# Reading a nanobody interface on a bacterial DUF1971 protein

The starting design is a 120-residue nanobody that sits against strands and neighbouring loops of a bacterial DUF1971 domain-containing protein. All structures and binding outcomes here are computed by a model, not measured.

Target: MTQLPSNAVPYLQTAIFTQDTIPSGLLREHTTKAGTWGKINVISGKLHYQILTTPPQTYLLTPTVAGIIEPQVPHQVEPLGETSFYVEFYQIPEAVS

Starting nanobody: QVQLQESGGGLVQPGGSLRLSCAASGLTYKSYVLSWYRQAPGKERELVATTSSLYDFIQYADSVKGRFTISRDNAKNTVSLQMNSLKPEDTAVYYCNLRVAPGFELKDYWGQGTQVTVSS

Folding the sequences together gives this model.
Amino acid sequence: MTQLPSNAVPYLQTAIFTQDTIPSGLLREHTTKAGTWGKINVISGKLHYQILTTPPQTYLLTPTVAGIIEPQVPHQVEPLGETSFYVEFYQIPEAVS
Amino acid sequence: QVQLQESGGGLVQPGGSLRLSCAASGLTYKSYVLSWYRQAPGKERELVATTSSLYDFIQYADSVKGRFTISRDNAKNTVSLQMNSLKPEDTAVYYCNLRVAPGFELKDYWGQGTQVTVSS
């Protein structure tokens, strides 16, 4: 899994989502905008994280295993049972205008 | 329902100072970004200064660095912009913006704007 660039800085996070409140757009293939990195943080439970490359890469996210969202890379998530998580958004300082 | 209220605009001479304030009400998010934008007549709206509620994150437009200072009071959900050494080119309507992430689609809220006029 691609790692966050060492100069990426966090600036915003989502609300906490659960299996009951996760926006439907996150359950389907989606991307972030250019220059926008994400970090998926599981608070409790397990989250299936799929990076939709060819071939697809699949990860199990837990409170000790975060997911990294690379800009413009298609991905999706699926809660495995009772799960809570949130996403942090990062930007690269040189990309900020 | 988030609402933003700006205050502190007015007429000031070159070299003068003003302090803008923006109060957010109805805010249920702990993580948000508060920014000041400005729009002069005939120009596009531009970012002036940005701060984050949870992160040590502050940015300024190059044109205001060293003259303007953004600050926030998380207990009151307010952001202020101290504007010193004002120039005629700082004349604009200044807008407070609040950005949250309910999902991957970011949501912006805007204030109504406050006029700042720098003129002799």
């Amino acid at each position: 899994m691609t790692q966050l660039p060492s100069n990426a800085v966090p600036y915003l996070q989502t609300a906490i989502f659960t299996q009951d409140t996760i926006p439907s757009g996150l359950l389907r293939e989606h991307t972030t905008k250019a220059g926008t990195w994400g970090k998926i943080n599981v608070i409790s439970g397990k989250l299936h994280y799929q990076i939709l490359t060819t071939p697809p890469q699949t990860y199990l996210l837990t409170p000790t295993v975060a997911g990294i969202i690379e800009p413009q890379v298609p991905h999706q998530v699926e809660p495995l049972g009772e799960t809570s998580f949130y996403v942090e958004f990062y930007q690269i300082p040189e990309a900020v205008s | 329902q988030v609402q933003l209220q700006e205050s502190g605009g007015g007429l000031v001479q070159p070299g003068g100072s003003l302090r803008l304030s923006c109060a957010a009400s109805g805010l249920t998010y702990k993580s948000y970004v508060l920014s000041w934008y400005r729009q002069a007549p005939g120009k596009e709206r531009e970012l002036v200064a940005t701060t984050s509620s949870l992160y040590d994150f502050i940015q300024y437009a190059d044109s205001v660095k060293g003259r303007f200072t953004i600050s926030r009071d998380n207990a009151k959900n307010t952001v202020s912009l101290q504007m010193n050494s004002l120039k005629p080119e700082d004349t604009a309507v200044y807008y407070c913006n609040l950005r949250v992430a309910p999902g991957f689609e970011l949501k912006d809220y805007w204030g109504q704007g406050t006029q700042v006029t720098v003129s002799s």

Numbering runs sequentially along each chain rather than following an antibody scheme. Mutations are always in the binder.

The binder's CDR1 and CDR2 loops meet the target strand from Val9 to Gln13. Binder Ser31 and Ser52 hydrogen-bond to its backbone, while Val33, Leu54, Tyr55 and Phe57 lie against it. In CDR3, Ala101 and Leu106 touch target Phe89, and Phe104 nestles among target Leu26, His30, Ile69, His75 and Val87. This design is the first baseline, and a variant replaces the baseline only by ranking better.

## 1. p.Ser31Arg/p.Tyr55Glu

This variant ranks far worse. In the baseline, Ser31 hydrogen-bonds to the backbone of target Gln13, while Tyr55 covers target Pro10, Tyr11 and Leu12 and bonds to Gln13 and Glu88. The variant cannot be placed reliably. Trading a ring for a negative charge near target Glu88 is a plausible problem, but the bulky arginine may also contribute.

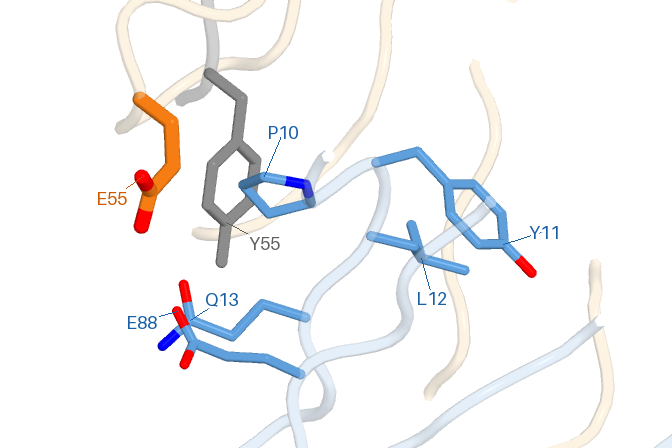
Binder p.Tyr55Glu, with the old side chain in gray, the new one in orange, and target Pro10 to Gln13 and Glu88 in blue. Dashes in these pictures mark polar contacts in a single prediction; a bond that most other predictions lack is treated as absent in the text.

## 2. p.Ser31Asp

Aspartate ranks worse than serine here. It keeps the hydrogen bond to the backbone of target Gln13 and even adds contact with target Leu12, so the contacts do not explain the decline. One possibility is the cost of partly shielding a charge from water.

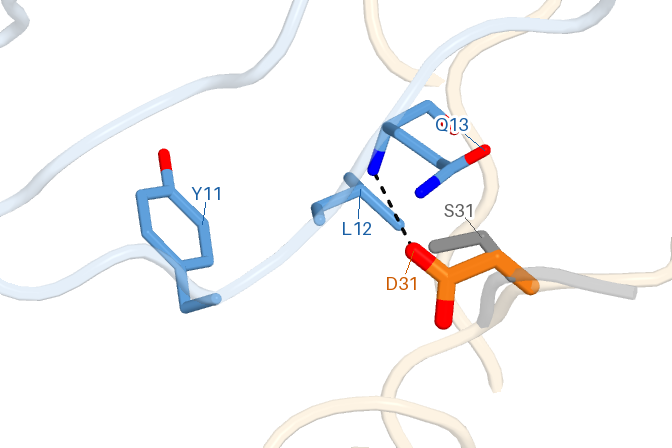
Binder p.Ser31Asp beside target Tyr11, Leu12 and Gln13.

## 3. p.Tyr55Met/p.Gly103Ile

The pair ranks far worse and yields no dependable structure of the complex. Methionine cannot reproduce tyrosine's hydrogen bonds to target Gln13 and Glu88. Binder Gly103 only grazes the target, but a branched isoleucine could restrict the shape of CDR3. Either mutation might be responsible.

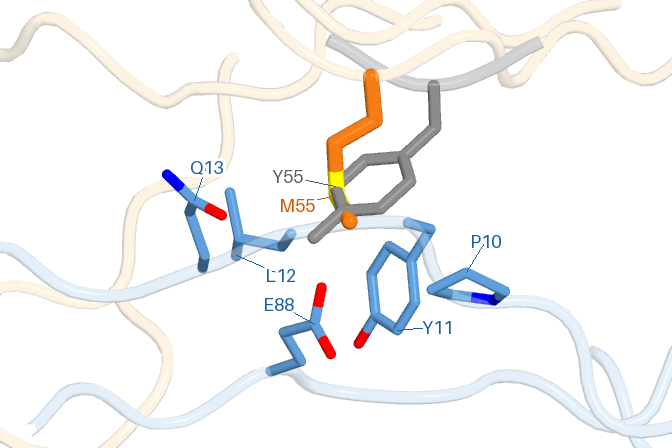
Binder p.Tyr55Met with target Pro10 to Gln13 and Glu88.

## 4. p.Leu106Glu

This CDR3 mutation ranks better and becomes the baseline. Leucine rests against target Phe89; glutamate keeps that contact, reaches target Tyr11 and Leu12, and hydrogen-bonds to Tyr11. The site appears to suit a side chain with a carbon stem for packing and a polar tip for bonding.

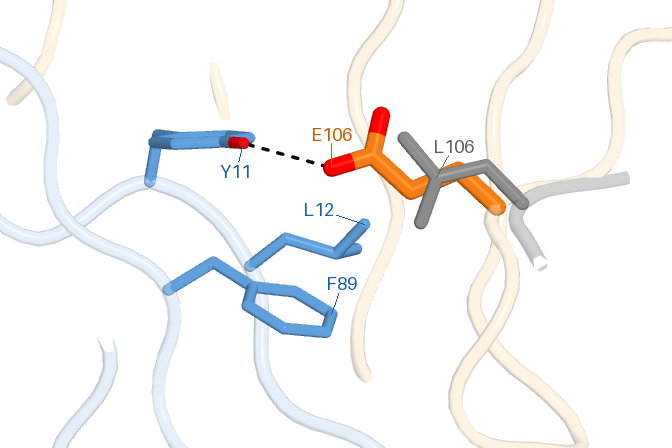
Binder p.Leu106Glu among target Tyr11, Leu12 and Phe89.

## 5. p.Phe104Ile

The ranking is about the same, so phenylalanine stays. Isoleucine still meets target Leu26 and His30 but loses Thr32, Ile69, Val87 and Phe89. A backbone hydrogen bond between binder Ala101 and target Ala15 also disappears. These losses cost surprisingly little, perhaps because a smaller hydrophobic group preserves the most useful packing.

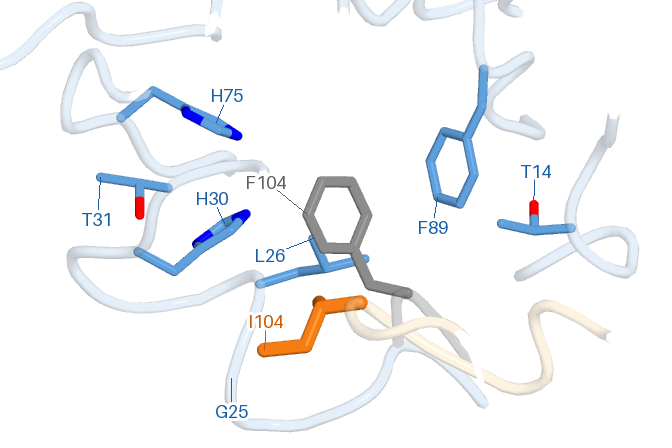
Binder p.Phe104Ile with target residues including Leu26, His30, His75 and Phe89.

## 6. p.Phe57Tyr

Tyrosine ranks roughly level with the baseline and is not kept. Its ring still lies on target Val9 and Tyr11, while a hydrogen bond replaces packing against target Gln91. A new hydrogen bond need not be a net gain, since both partners give up bonds to water.

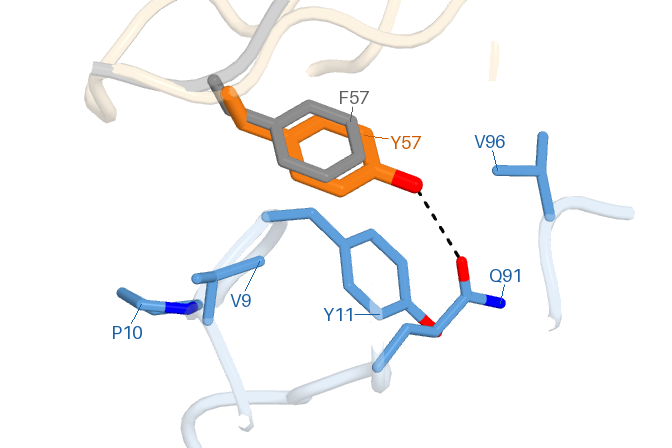
Binder p.Phe57Tyr near target Val9, Tyr11 and Gln91.

## 7. p.Tyr32Ile

This CDR1 mutation leaves the ranking essentially unchanged, and the baseline stands. Both side chains merely brush target Leu12, suggesting a peripheral position. The backbone bond from binder Ala101 to target Ala15 is again lost without an evident penalty.

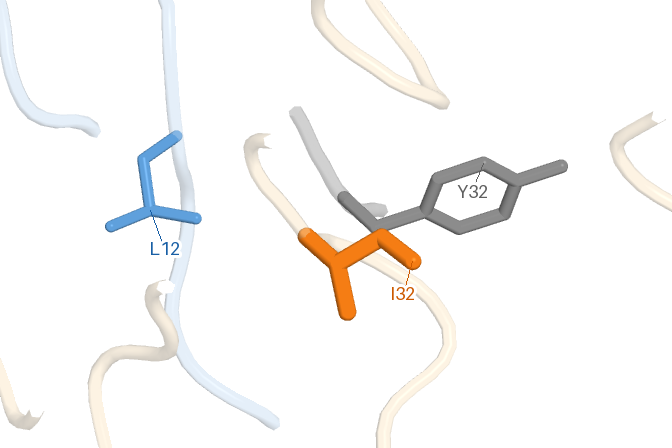
Binder p.Tyr32Ile next to target Leu12.

## 8. p.Leu54Val

Valine ranks about the same as leucine and does not displace it. The shorter CDR2 side chain gives up most of its contact with target Gln13, which suggests that this packing contributes little.

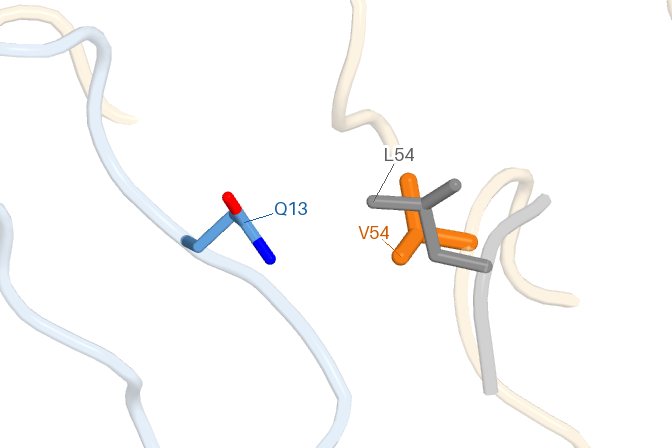
Binder p.Leu54Val beside target Gln13.

## 9. p.Ser52Thr/p.Tyr55His

Together, these CDR2 mutations rank far worse. Thr52 touches target Tyr11 but lacks serine's hydrogen bond to its backbone. His55 retains target Pro10 and the bond to Glu88, yet loses packing on Tyr11 and Leu12 and the bond to Gln13. Binder Phe57 also parts from target Gln91. A poorer fit along the strand is the likely cause, though neither mutation is isolated.

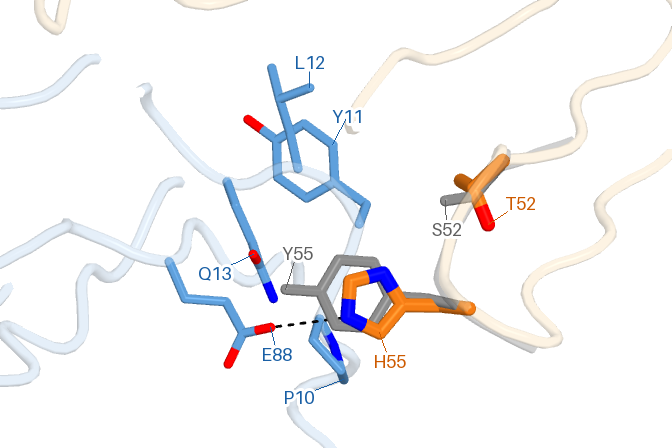
Binder p.Ser52Thr/p.Tyr55His with target Pro10 to Gln13 and Glu88.

## 10. p.Phe57His

The ranking hardly moves, and Phe57 remains. Phenylalanine lies against target Val9, Tyr11 and Gln91, whereas histidine only skims target Pro10. Taken with variant 6, this suggests a tolerant position, however well packed it looks.

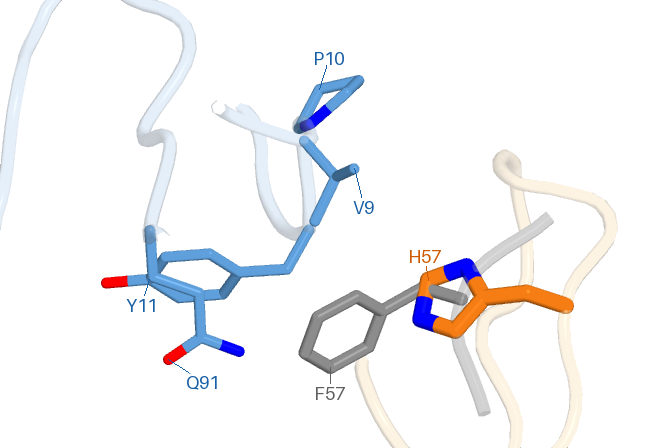
Binder p.Phe57His near target Val9, Pro10, Tyr11 and Gln91.

## 11. p.Leu54Val/p.Gly103His

This combination ranks better, and both mutations join Glu106 in the baseline. Val54 largely withdraws from target Gln13, and His103 makes only glancing contact with target Phe17 and Pro23. Elsewhere, binder Tyr55 gains packing on target Gln13 and binder Glu106 on target Lys33, while binder Ala101 loses its backbone bond to target Ala15.

Because p.Leu54Val alone is neutral on the same baseline, the gain probably needs His103, by itself or with valine. Its own contacts explain little, so the effect may be indirect, through how the loops settle.

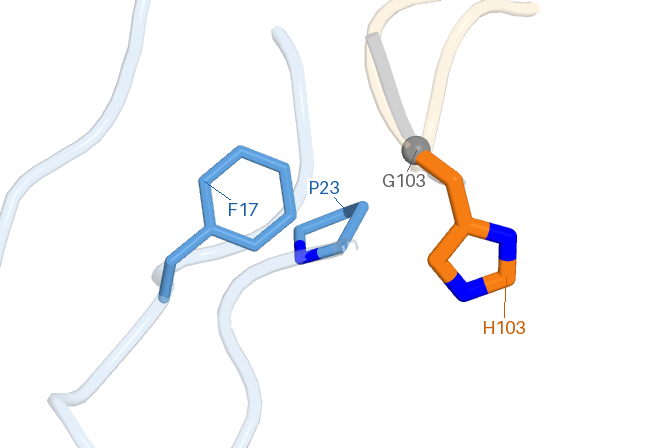
Binder p.Gly103His with target Phe17 and Pro23.

## 12. p.Tyr55Phe/p.Ala101Leu

Against the new baseline, this variant ranks far worse. Phe55 preserves the ring's packing but, lacking a hydroxyl, loses the hydrogen bonds to target Gln13 and Glu88. Leu101 adds contact with target Gln13 and Thr14. Meanwhile, binder Phe104 gains target His75, and binder Glu106 stops packing against target Lys33. The missing hydroxyl is an attractive explanation, but the larger leucine could also disturb CDR3.

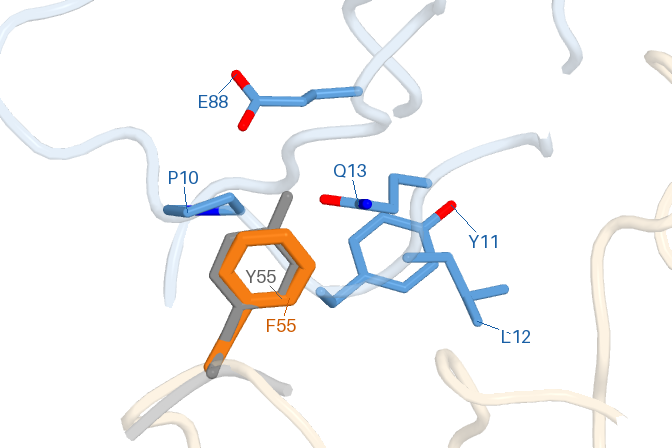
Binder p.Tyr55Phe alongside target Pro10 to Gln13 and Glu88.

## 13. p.Ser31Lys/p.Tyr55Arg

These positively charged replacements rank far worse. They remove the serine and tyrosine that bond to target Gln13, and no trustworthy arrangement emerges. Arginine might seem a natural partner for target Glu88, but an opposite charge nearby does not guarantee a fit. The effects of the two mutations cannot be separated.

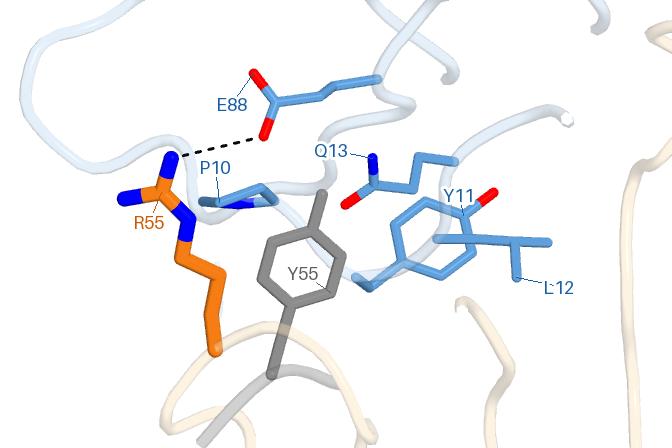
Binder p.Tyr55Arg with target Pro10 to Gln13 and Glu88.

## 14. p.Phe57Tyr/p.Glu106Pro

The result ranks far worse than the baseline. There, Glu106 hydrogen-bonds to target Tyr11, lies against Tyr11, Leu12 and Lys33, and forms a salt bridge with Lys33. Proline keeps only a faint contact with target Leu12.

Gains elsewhere do not compensate: binder Tyr57 bonds to target Gln91, binder Ala101 regains its bond to target Ala15, and binder Arg99 trades closeness to the like-charged target Lys33 for packing on Leu12. Since p.Phe57Tyr is neutral on an earlier baseline, proline is the likelier cause, through lost contacts or its constrained backbone.

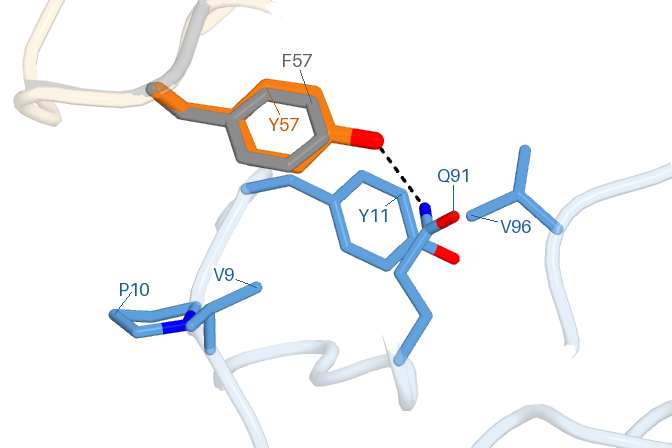
Binder p.Phe57Tyr beside target Val9, Tyr11 and Gln91.

## 15. p.Phe104Gln

Glutamine ranks far worse. It keeps target Leu26 and His30, adding a hydrogen bond to the latter, but loses target Thr14, Thr32, Ile69, Val87 and Phe89. Binder Glu106 also loses packing on target Lys33. Isoleucine has a similarly reduced footprint without penalty in variant 5, albeit on an earlier baseline, so the trouble is probably a polar amide in a largely hydrophobic pocket.

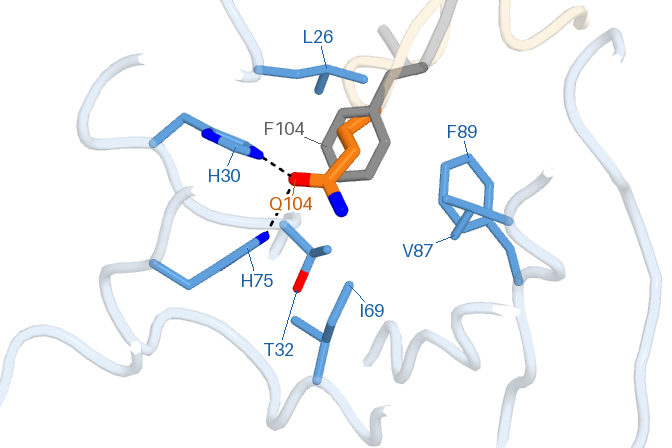
Binder p.Phe104Gln amid target residues including Leu26, His30, Ile69, Val87 and Phe89.

## 16. p.Phe104Ser

Serine also ranks far worse, and the binder's placement becomes too uncertain to assign contacts. Being small and polar, it presumably supplies neither the reach nor the hydrophobic surface that phenylalanine offers the pocket.

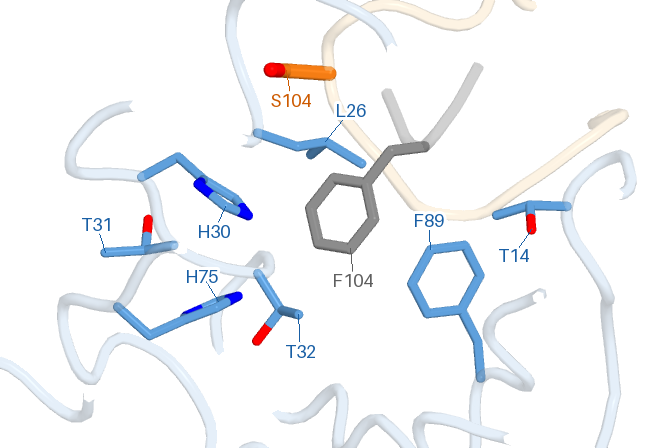
Binder p.Phe104Ser laid onto the earlier design's pose, with target residues including Leu26, His30 and Phe89.

## 17. p.Pro102Glu/p.Phe104Ile

This CDR3 pair ranks worse, leaving the baseline in place. Pro102 makes a backbone hydrogen bond with target Ala15, whereas Glu102 finds no lasting contact. Ile104 again retains only target Leu26 and His30, and binder Tyr55 loses packing on target Gln13. The earlier tolerance of isoleucine casts suspicion on p.Pro102Glu, although the baseline has changed since then, including at neighbouring position 103.

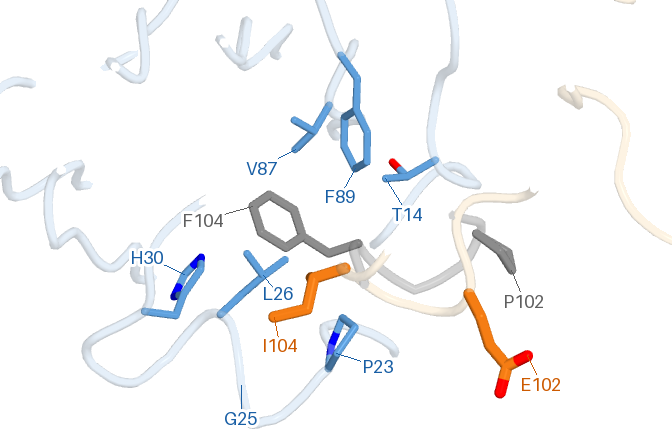
Binder p.Pro102Glu/p.Phe104Ile with target residues including Thr14, Pro23, Leu26, His30 and Phe89.

## The final design

The best design is variant 11, which carries p.Leu54Val/p.Gly103His/p.Leu106Glu relative to the start and ranks far better than it. Its interface is confidently predicted and includes a framework contact from binder Asp62 to target Val96 and Ser97.

Final nanobody: QVQLQESGGGLVQPGGSLRLSCAASGLTYKSYVLSWYRQAPGKERELVATTSSVYDFIQYADSVKGRFTISRDNAKNTVSLQMNSLKPEDTAVYYCNLRVAPHFEEKDYWGQGTQVTVSS

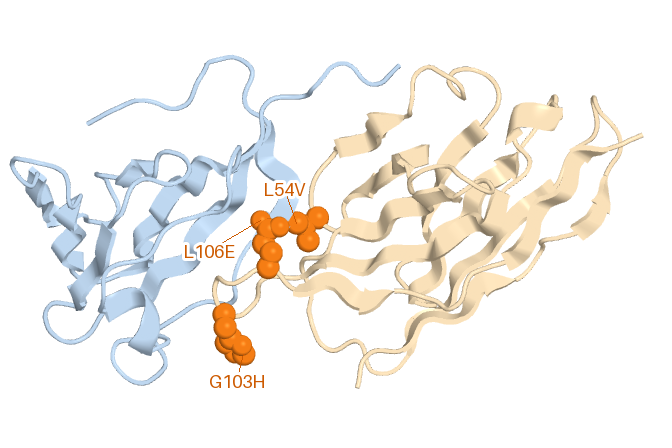
The final complex, with the target in pale blue, the binder in pale orange and the side chains that differ from the start as orange spheres.

## What this target wants from a binder

Along the target's Val9 to Gln13 strand, the predictions favor tyrosine at binder position 55, where a ring packs while a hydroxyl can reach target Gln13 and Glu88. Every variant replacing it ranks far worse, though each carries a second mutation. Small serines at binder positions 31 and 52 suit the strand's backbone, and charged replacements at 31 are best avoided.

In CDR3, the predictions favor a hydrophobic residue at 104, for the pocket around target Leu26 and His30, and glutamate at 106, facing target Tyr11 and Lys33. They also support keeping binder Pro102 and pairing His103 with Val54. Polar residues at 104 and, probably, proline at 106 should be avoided.

Binder positions 32, 54 and 57 tolerate the single mutations tried. Across this interface, predicted binding seems to depend more on matching each side chain to its surroundings than on adding contacts.